# Fitting an antibody to the helices of FliT

How do you grip a helical surface where greasy side chains sit right beside charged ones? Covering a leucine or a valine is usually rewarding, but covering the lysine or glutamate next door strips away its water, and the binder has to offer something in return. That is our problem with the flagellar protein FliT from Marinomonas.

Here is the target: MFDMSHLTELSATLEQSVIEKDIEKIQLLCEENDRFILTIQPLENPVDNGKVKRFILLHQAATQLIRDVHAEMQKQLYQTNKTRKGVSKYKGVKNAE

And here is our starting antibody Fv: VH: QVQLQESGPGLVKPSETLSLTCTVSGFSIKYYDWHWVRQAPGKGLEWLGVITSRGNTNYNTPFTSRLTISVDTSKNQFSLKLSSVTAADTAVYYCARADFFYLAHWGQGTLVTVSS VL: EIVLTQSPDFQSVTPKEKVTITCRASQSVSEYLHWYQQKPDQSPKLLIKHASESMSGIPSRFSGSGSGTDFTLTINSLEAEDAATYYCQQSDSYPYTFGQGTKLEIK

Computed backbone of the complex, before any changes:
Amino acid sequence: MFDMSHLTELSATLEQSVIEKDIEKIQLLCEENDRFILTIQPLENPVDNGKVKRFILLHQAATQLIRDVHAEMQKQLYQTNKTRKGVSKYKGVKNAE
Amino acid sequence: QVQLQESGPGLVKPSETLSLTCTVSGFSIKYYDWHWVRQAPGKGLEWLGVITSRGNTNYNTPFTSRLTISVDTSKNQFSLKLSSVTAADTAVYYCARADFFYLAHWGQGTLVTVSS
Amino acid sequence: EIVLTQSPDFQSVTPKEKVTITCRASQSVSEYLHWYQQKPDQSPKLLIKHASESMSGIPSRFSGSGSGTDFTLTINSLEAEDAATYYCQQSDSYPYTFGQGTKLEIK
């Protein structure tokens, strides 16, 4: 059952996690919330739709932060391999996601 | 803890361009929306515009032809240029970060006087 | 453009009394209405976000209510340090707009 109080709590938790840049917590929340987001349907009440809008935009921001962190990690790994000259780094810390 | 600080000339001649920079510390500028707000002496707050985390701008209607907001991610700064100023543009200018939907962090403000 | 109209424009208030400031929007802003306090020669300070959500560190005497078009900021027991100008602001749509402000003074 779709619960507005639960949605507000999720939004507040997600907002705080992004502000603190707690990447591990954000990843867990995004994974849990991805299935929940697929169940969201448009509502007739404009105020309730405002709460849904808040949650969706926060989830999008959190997802983008995770993508940016992963891209920066990939960039740093590439620079480390490049500066080690002549070493074929085919077994890196991370290679495929 | 994000900190914002405005800098720029405090005196600008009429018809010239007002140019201000906001230096952001404690957080990367690319993740949030960055706003300019001004307040004429004795008056209320007036929203000028925003540059979003995606690089899009939106300007308050009276300023669409005169206002440019831009970002320099390498310096973690964003800036305001307001062309063709008059005495009516005399105000304290604030930069601010929106924490998504609200302006949670503000600079200290800088007074810009437009006078001959 | 969404116009926010505050009431009153000015109020002189005795300490310990309850103060109510209203903000009326020209169209629904859902929950995207926020309250700021500005003391003389200082930057605005966000007190209440999303109509009723207090920011961390804000005294419990401050509370907000409302949704849609009609919003209220309440100070339940005014302190001398609460003398300031208060603004509502909407972020439902661009351009963002502020109310004209409500100045509170201590008698």

Residues are numbered sequentially along each chain, without an antibody numbering scheme. Every structure is computed and every binding effect predicted from it; nothing is measured. We compare each mutant with the best design so far, which we call the parent.

## 1. Light-chain E53->D

We begin with light-chain E53->D, which is predicted to underperform the parent. This change in CDR-L2 keeps the negative charge but pulls it one methylene closer to the backbone. Reach may matter here, although neither antibody can be placed reliably on FliT, so we cannot point to a broken contact.

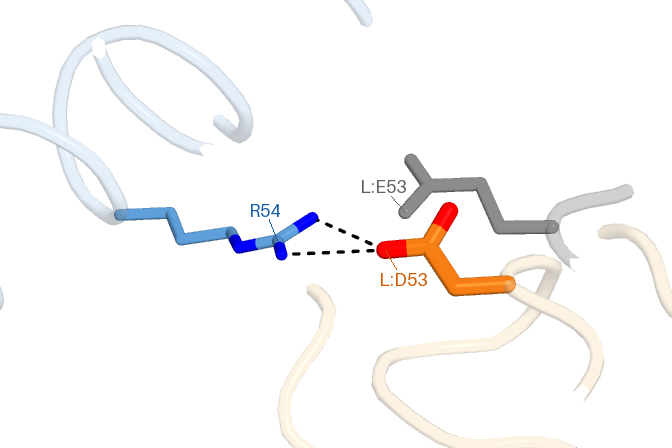
Light-chain E53->D with target R54, showing the old side chain in gray, the new one in orange and the target in blue. Only one of the repeated predictions is pictured each time, with dashes for its possible hydrogen bonds; the discussion ignores those that don't recur across predictions.

## 2. Light-chain E31->D

With light-chain E31->D, the modelled association is disfavored relative to the parent. This is the same shortening of an acid, now in CDR-L1. The binding geometry is uncertain before and after, which leaves the decline unexplained.

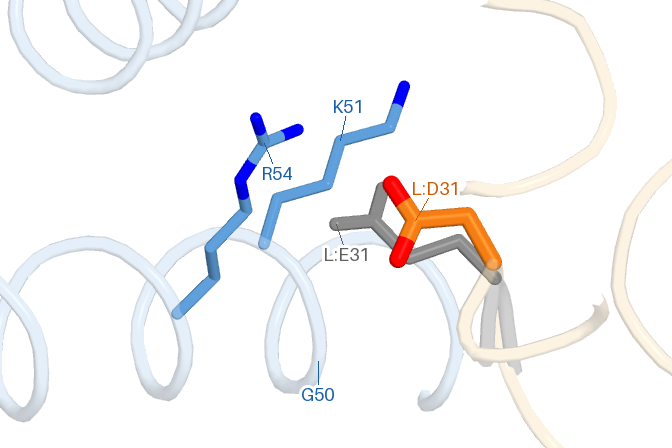
Light-chain E31->D with target G50, K51 and R54.

## 3. Heavy-chain R54->L

The heavy-chain R54->L mutant is expected to bind less tightly than the parent. CDR-H2 gives up a long, positive hydrogen-bond donor for a shorter hydrocarbon. Perhaps the position needs a polar partner, but without a dependable structure that is only an inference.

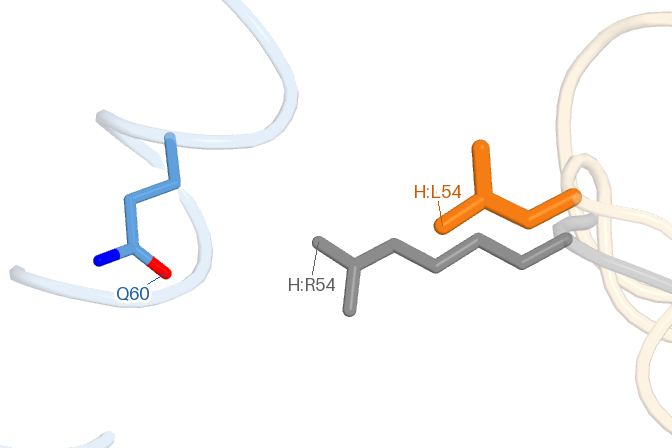
Heavy-chain R54->L with target Q60.

## 4. Light-chain E31->Y, K49->R and D92->E

If we apply light-chain E31->Y, K49->R and D92->E together, predicted binding goes down. A CDR-L1 acid becomes aromatic, a framework amine becomes a broader guanidinium group, and a CDR-L3 acid grows longer. The mutant finds no convincing orientation, and we cannot divide the blame among the three.

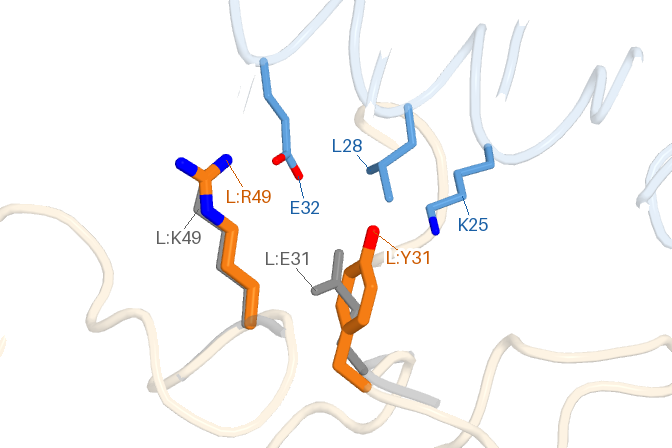
Light-chain K49->R and E31->Y with target K25, L28 and E32, the parent superimposed on the mutant's pose.

## 5. Light-chain Y32->D, K49->N and H50->Q

The bottom line on light-chain Y32->D, K49->N and H50->Q is poorer predicted binding. We remove rings from CDR-L1 and CDR-L2 and make the chain more negative. Either packing surface or charge balance could be the issue, and the models are too uncertain to tell us.

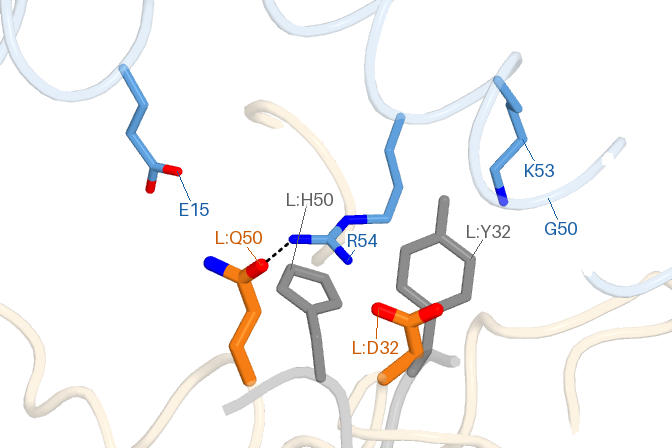
Light-chain Y32->D and H50->Q with target E15, G50, K53 and R54.

## 6. Light-chain K49->N

Now take light-chain K49->N alone: its computed standing is below the parent's. Asparagine is shorter than lysine and neutral, so length or charge seems to count at this framework position beside CDR-L2. We still have no trustworthy contacts to check that against.

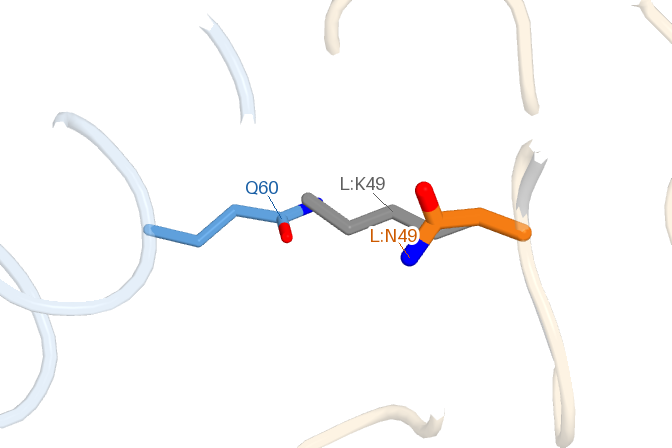
Light-chain K49->N with target Q60, the parent superimposed on the mutant's pose.

## 7. Heavy-chain D99->M with light-chain K49->H and H50->E

For the antibody carrying heavy-chain D99->M with light-chain K49->H and H50->E, association is predicted to be less favorable. CDR-H3 trades an acid for a flexible hydrophobic side chain, while the light-chain pair shifts toward negative charge. The placement remains unresolved, as does the cause, and the starting design is still our parent.

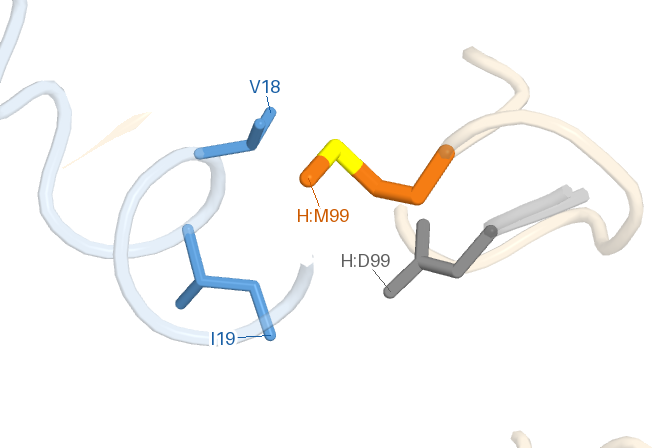
Heavy-chain D99->M with target V18 and I19.

## 8. Heavy-chain F100->V

The heavy-chain F100->V mutant is predicted to bind far more tightly than the parent. With phenylalanine at this CDR-H3 position, the antibody has no well-defined seat on FliT. With valine it has one, and the new side chain rests against target V18.

Why would less hydrocarbon help? Both residues are hydrophobic, so the likely difference is shape. A large, rigid ring may prevent the loop from approaching the helix, whereas compact valine may fit and let the surrounding loops reach their partners. We carry this change forward in our new parent.

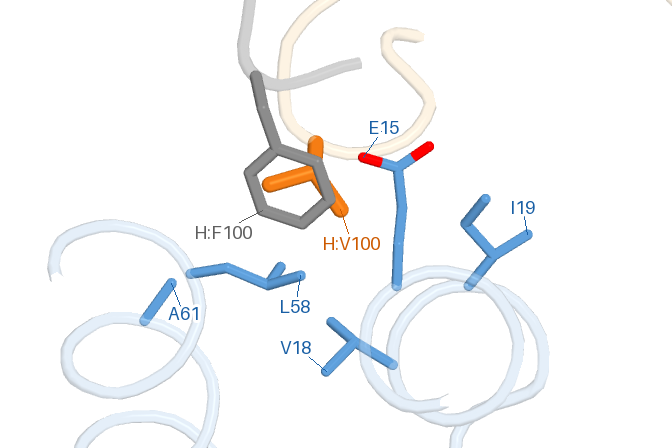
Heavy-chain F100->V with target E15, V18, I19, L58 and A61.

## 9. Heavy-chain G26->H

If we make heavy-chain G26->H, computed binding stays about flat. Neither glycine nor histidine keeps up any contact with FliT from this spot in CDR-H1. The added ring apparently has room but little to do, so we keep the parent.

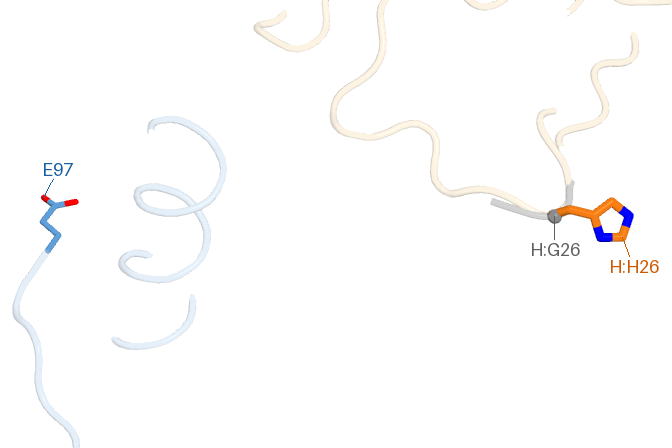
Heavy-chain G26->H with target E97.

## 10. Heavy-chain S28->Y and Y31->L with light-chain E53->W

The verdict on heavy-chain S28->Y and Y31->L with light-chain E53->W is much poorer predicted binding. In the parent, heavy-chain S28 has no lasting contact. Heavy-chain Y31, also in CDR-H1, makes a backbone hydrogen bond to target K21 and lies against target K21, L65, D68 and V69. Light-chain E53 forms a salt bridge with target R54, though it also sits near the like charge of target E15.

Tryptophan would relieve that repulsion, but it sacrifices the salt bridge and adds considerable bulk. The mutant loses its defined placement, and any of the three changes could contribute.

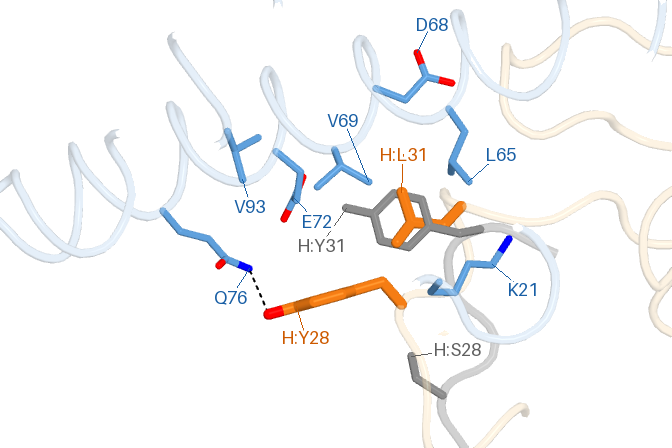
Heavy-chain Y31->L and S28->Y with target K21, L65, D68, V69, E72, Q76 and V93.

## 11. Heavy-chain Y102->D

Heavy-chain Y102->D falls far behind the parent in the predictions. This CDR-H3 tyrosine leans on target E15 and hydrogen-bonds to it, a good way to cover an acid while satisfying its polarity. Aspartate removes the ring and the donor, then offers a negative charge to a negative partner. That mismatch plausibly explains why the antibody no longer settles into a reliable position.

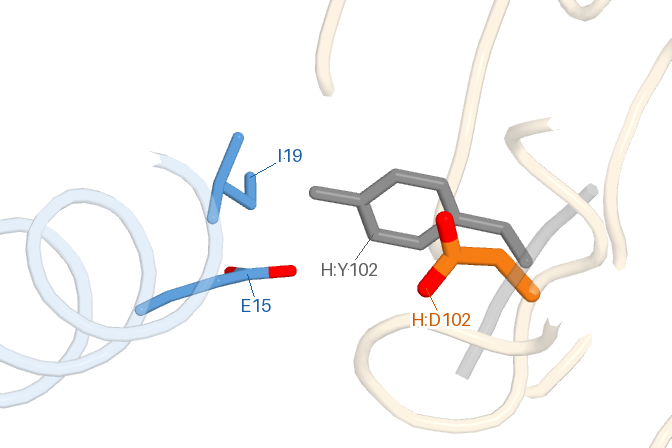
Heavy-chain Y102->D with target E15 and I19.

## 12. Light-chain H50->L

With light-chain H50->L, the modelled association is roughly on par with the parent. The CDR-L2 histidine hydrogen-bonds to target E15 and lies against target R54, and leucine keeps only the latter contact. Elsewhere, light-chain E31 loses its salt bridge with target K51, while heavy-chain V100 gains contact with target L58. The extra hydrophobic packing may offset the polar losses. Histidine stays.

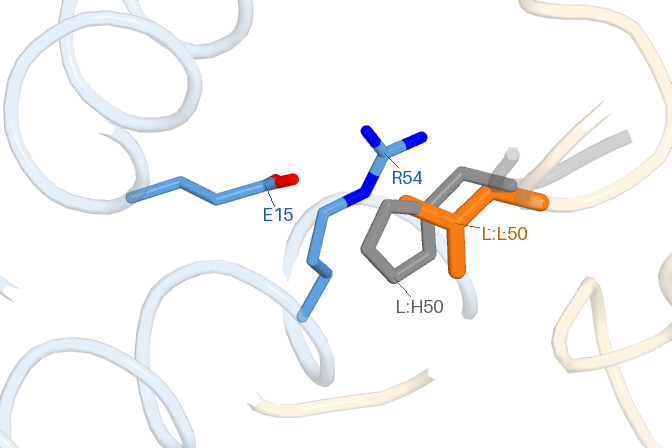
Light-chain H50->L with target E15 and R54.

## 13. Heavy-chain S28->R with light-chain K49->S and E53->F

The mutant combining heavy-chain S28->R with light-chain K49->S and E53->F is expected to bind far less tightly. Consider the parent's complementary charges: light-chain K49 pairs with target E15, and light-chain E53 with target R54. Serine and phenylalanine can make neither salt bridge, and no clear binding geometry survives. Losing both pairs is a reasonable explanation, though we cannot exclude an effect of arginine at the previously disengaged heavy-chain position 28.

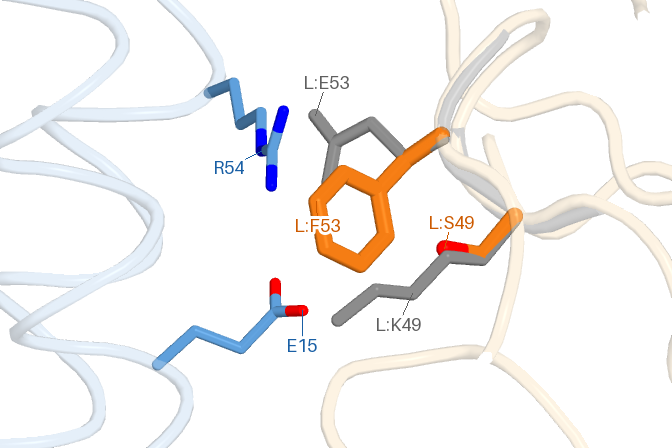
Light-chain E53->F and K49->S with target E15 and R54, the mutant superimposed on the parent's pose.

## 14. Heavy-chain Y31->G with light-chain S30->D and Y32->F

If we apply heavy-chain Y31->G with light-chain S30->D and Y32->F, predicted binding goes up. In CDR-L1, serine only grazes target G50 and K53, whereas aspartate sits against the glycine and forms a salt bridge with the lysine. Light-chain F32 retains tyrosine's contacts with target R54 and L57 and adds target K53. Between them, light-chain E31 now nestles against target R54.

Meanwhile, heavy-chain G31 gives up the tyrosine's packing but keeps the backbone hydrogen bond to target K21, which needs no side chain. A closer fit of CDR-L1 to this basic patch may drive the gain, but no change is tested alone. All three go into the new parent.

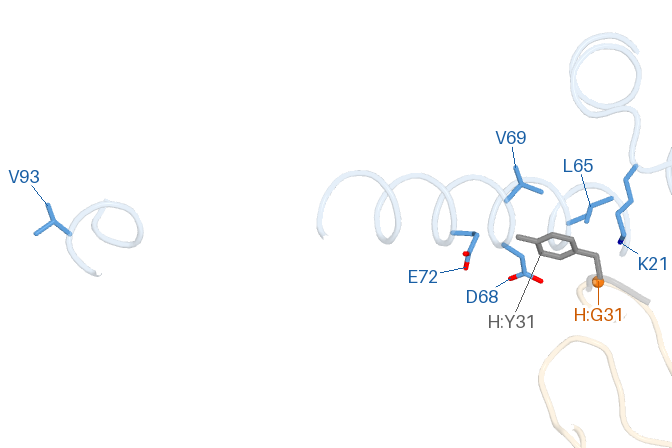
Heavy-chain Y31->G with target K21, L65, D68, V69, E72 and V93.

## 15. Light-chain E31->D

The bottom line on light-chain E31->D in this parent is that predicted binding is essentially unaffected. Glutamate lies along target K51 and R54 and forms salt bridges with both, while aspartate merely brushes them and target G50. Light-chain H50 also loses its hydrogen bond to target E15.

In possible compensation, heavy-chain V100 reaches target L58, and light-chain E53 no longer sits close to the like charge of target E15. Recall that this same change ranks lower in the starting design, so its cost seems to depend on its surroundings. We keep glutamate.

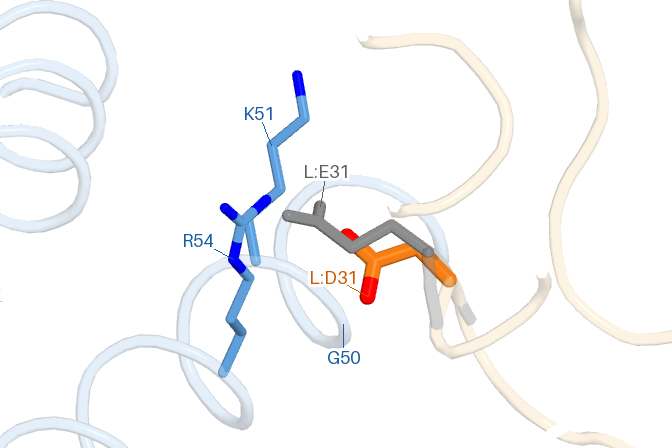
Light-chain E31->D with target G50, K51 and R54.

## 16. Heavy-chain Y32->I and R54->L with light-chain E31->Y

Heavy-chain Y32->I and R54->L with light-chain E31->Y are predicted to underperform the parent by a wide margin. In the parent, heavy-chain Y32 in CDR-H1 hydrogen-bonds to the backbone of target I19 and touches target K21. Heavy-chain R54 lies against target Q64 and pairs with target D68, and light-chain E31 bridges to target K51 and R54.

Isoleucine lacks the hydroxyl, and leucine and tyrosine lack the charges. The mutant cannot be placed with confidence, probably because several polar anchors go at once, though their separate costs are unknown.

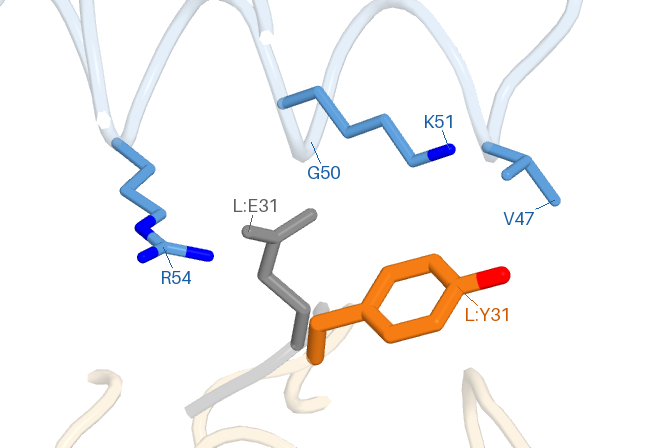
Light-chain E31->Y with target V47, G50, K51 and R54.

## What FliT asks of a binder

The best design overall is mutant 14, carrying heavy-chain Y31->G and F100->V with light-chain S30->D and Y32->F. Its predicted binding is far better than the starting design's, with moderate confidence in the modelled interface.

Here is its sequence: VH: QVQLQESGPGLVKPSETLSLTCTVSGFSIKGYDWHWVRQAPGKGLEWLGVITSRGNTNYNTPFTSRLTISVDTSKNQFSLKLSSVTAADTAVYYCARADVFYLAHWGQGTLVTVSS VL: EIVLTQSPDFQSVTPKEKVTITCRASQSVDEFLHWYQQKPDQSPKLLIKHASESMSGIPSRFSGSGSGTDFTLTINSLEAEDAATYYCQQSDSYPYTFGQGTKLEIK

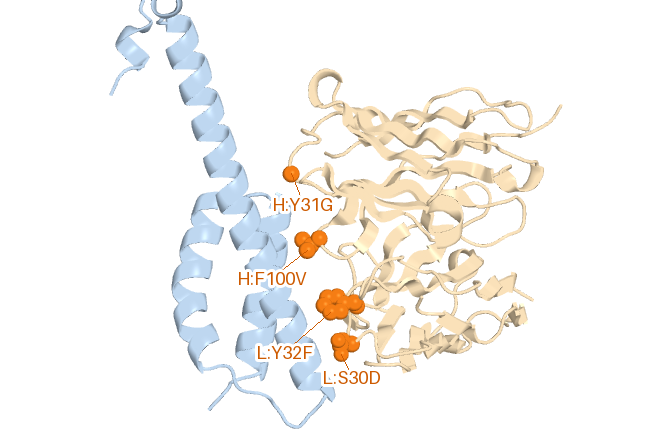
The whole final complex, with FliT in pale blue, the antibody in pale orange and side chains that differ from the start as orange spheres.

So what do the predictions favor? In CDR-H3, they favor a compact hydrophobic residue at heavy-chain position 100, against target V18, and a tyrosine at heavy-chain position 102, hydrogen-bonded to target E15. These have our strongest support from single changes. Between them, heavy-chain F101 covers target L57 and L58, although we never vary it.

Around that core, the models favor complementary charge. Acids at light-chain positions 30, 31, 53 and 92 meet the target's K51, K53 and R54 patch, with light-chain F32 packed alongside. Light-chain K49 answers target E15, heavy-chain R54 answers target D68, and heavy-chain G31 and Y32 supply hydrogen bonds. There is some latitude at heavy-chain position 26 and light-chain position 50.

The predictions argue against a bulky ring at heavy-chain position 100, an acid at heavy-chain position 102, and combinations that replace salt-bridging residues with uncharged ones. They favor a close hydrophobic fit in the middle, with a suitable partner for the charges around it.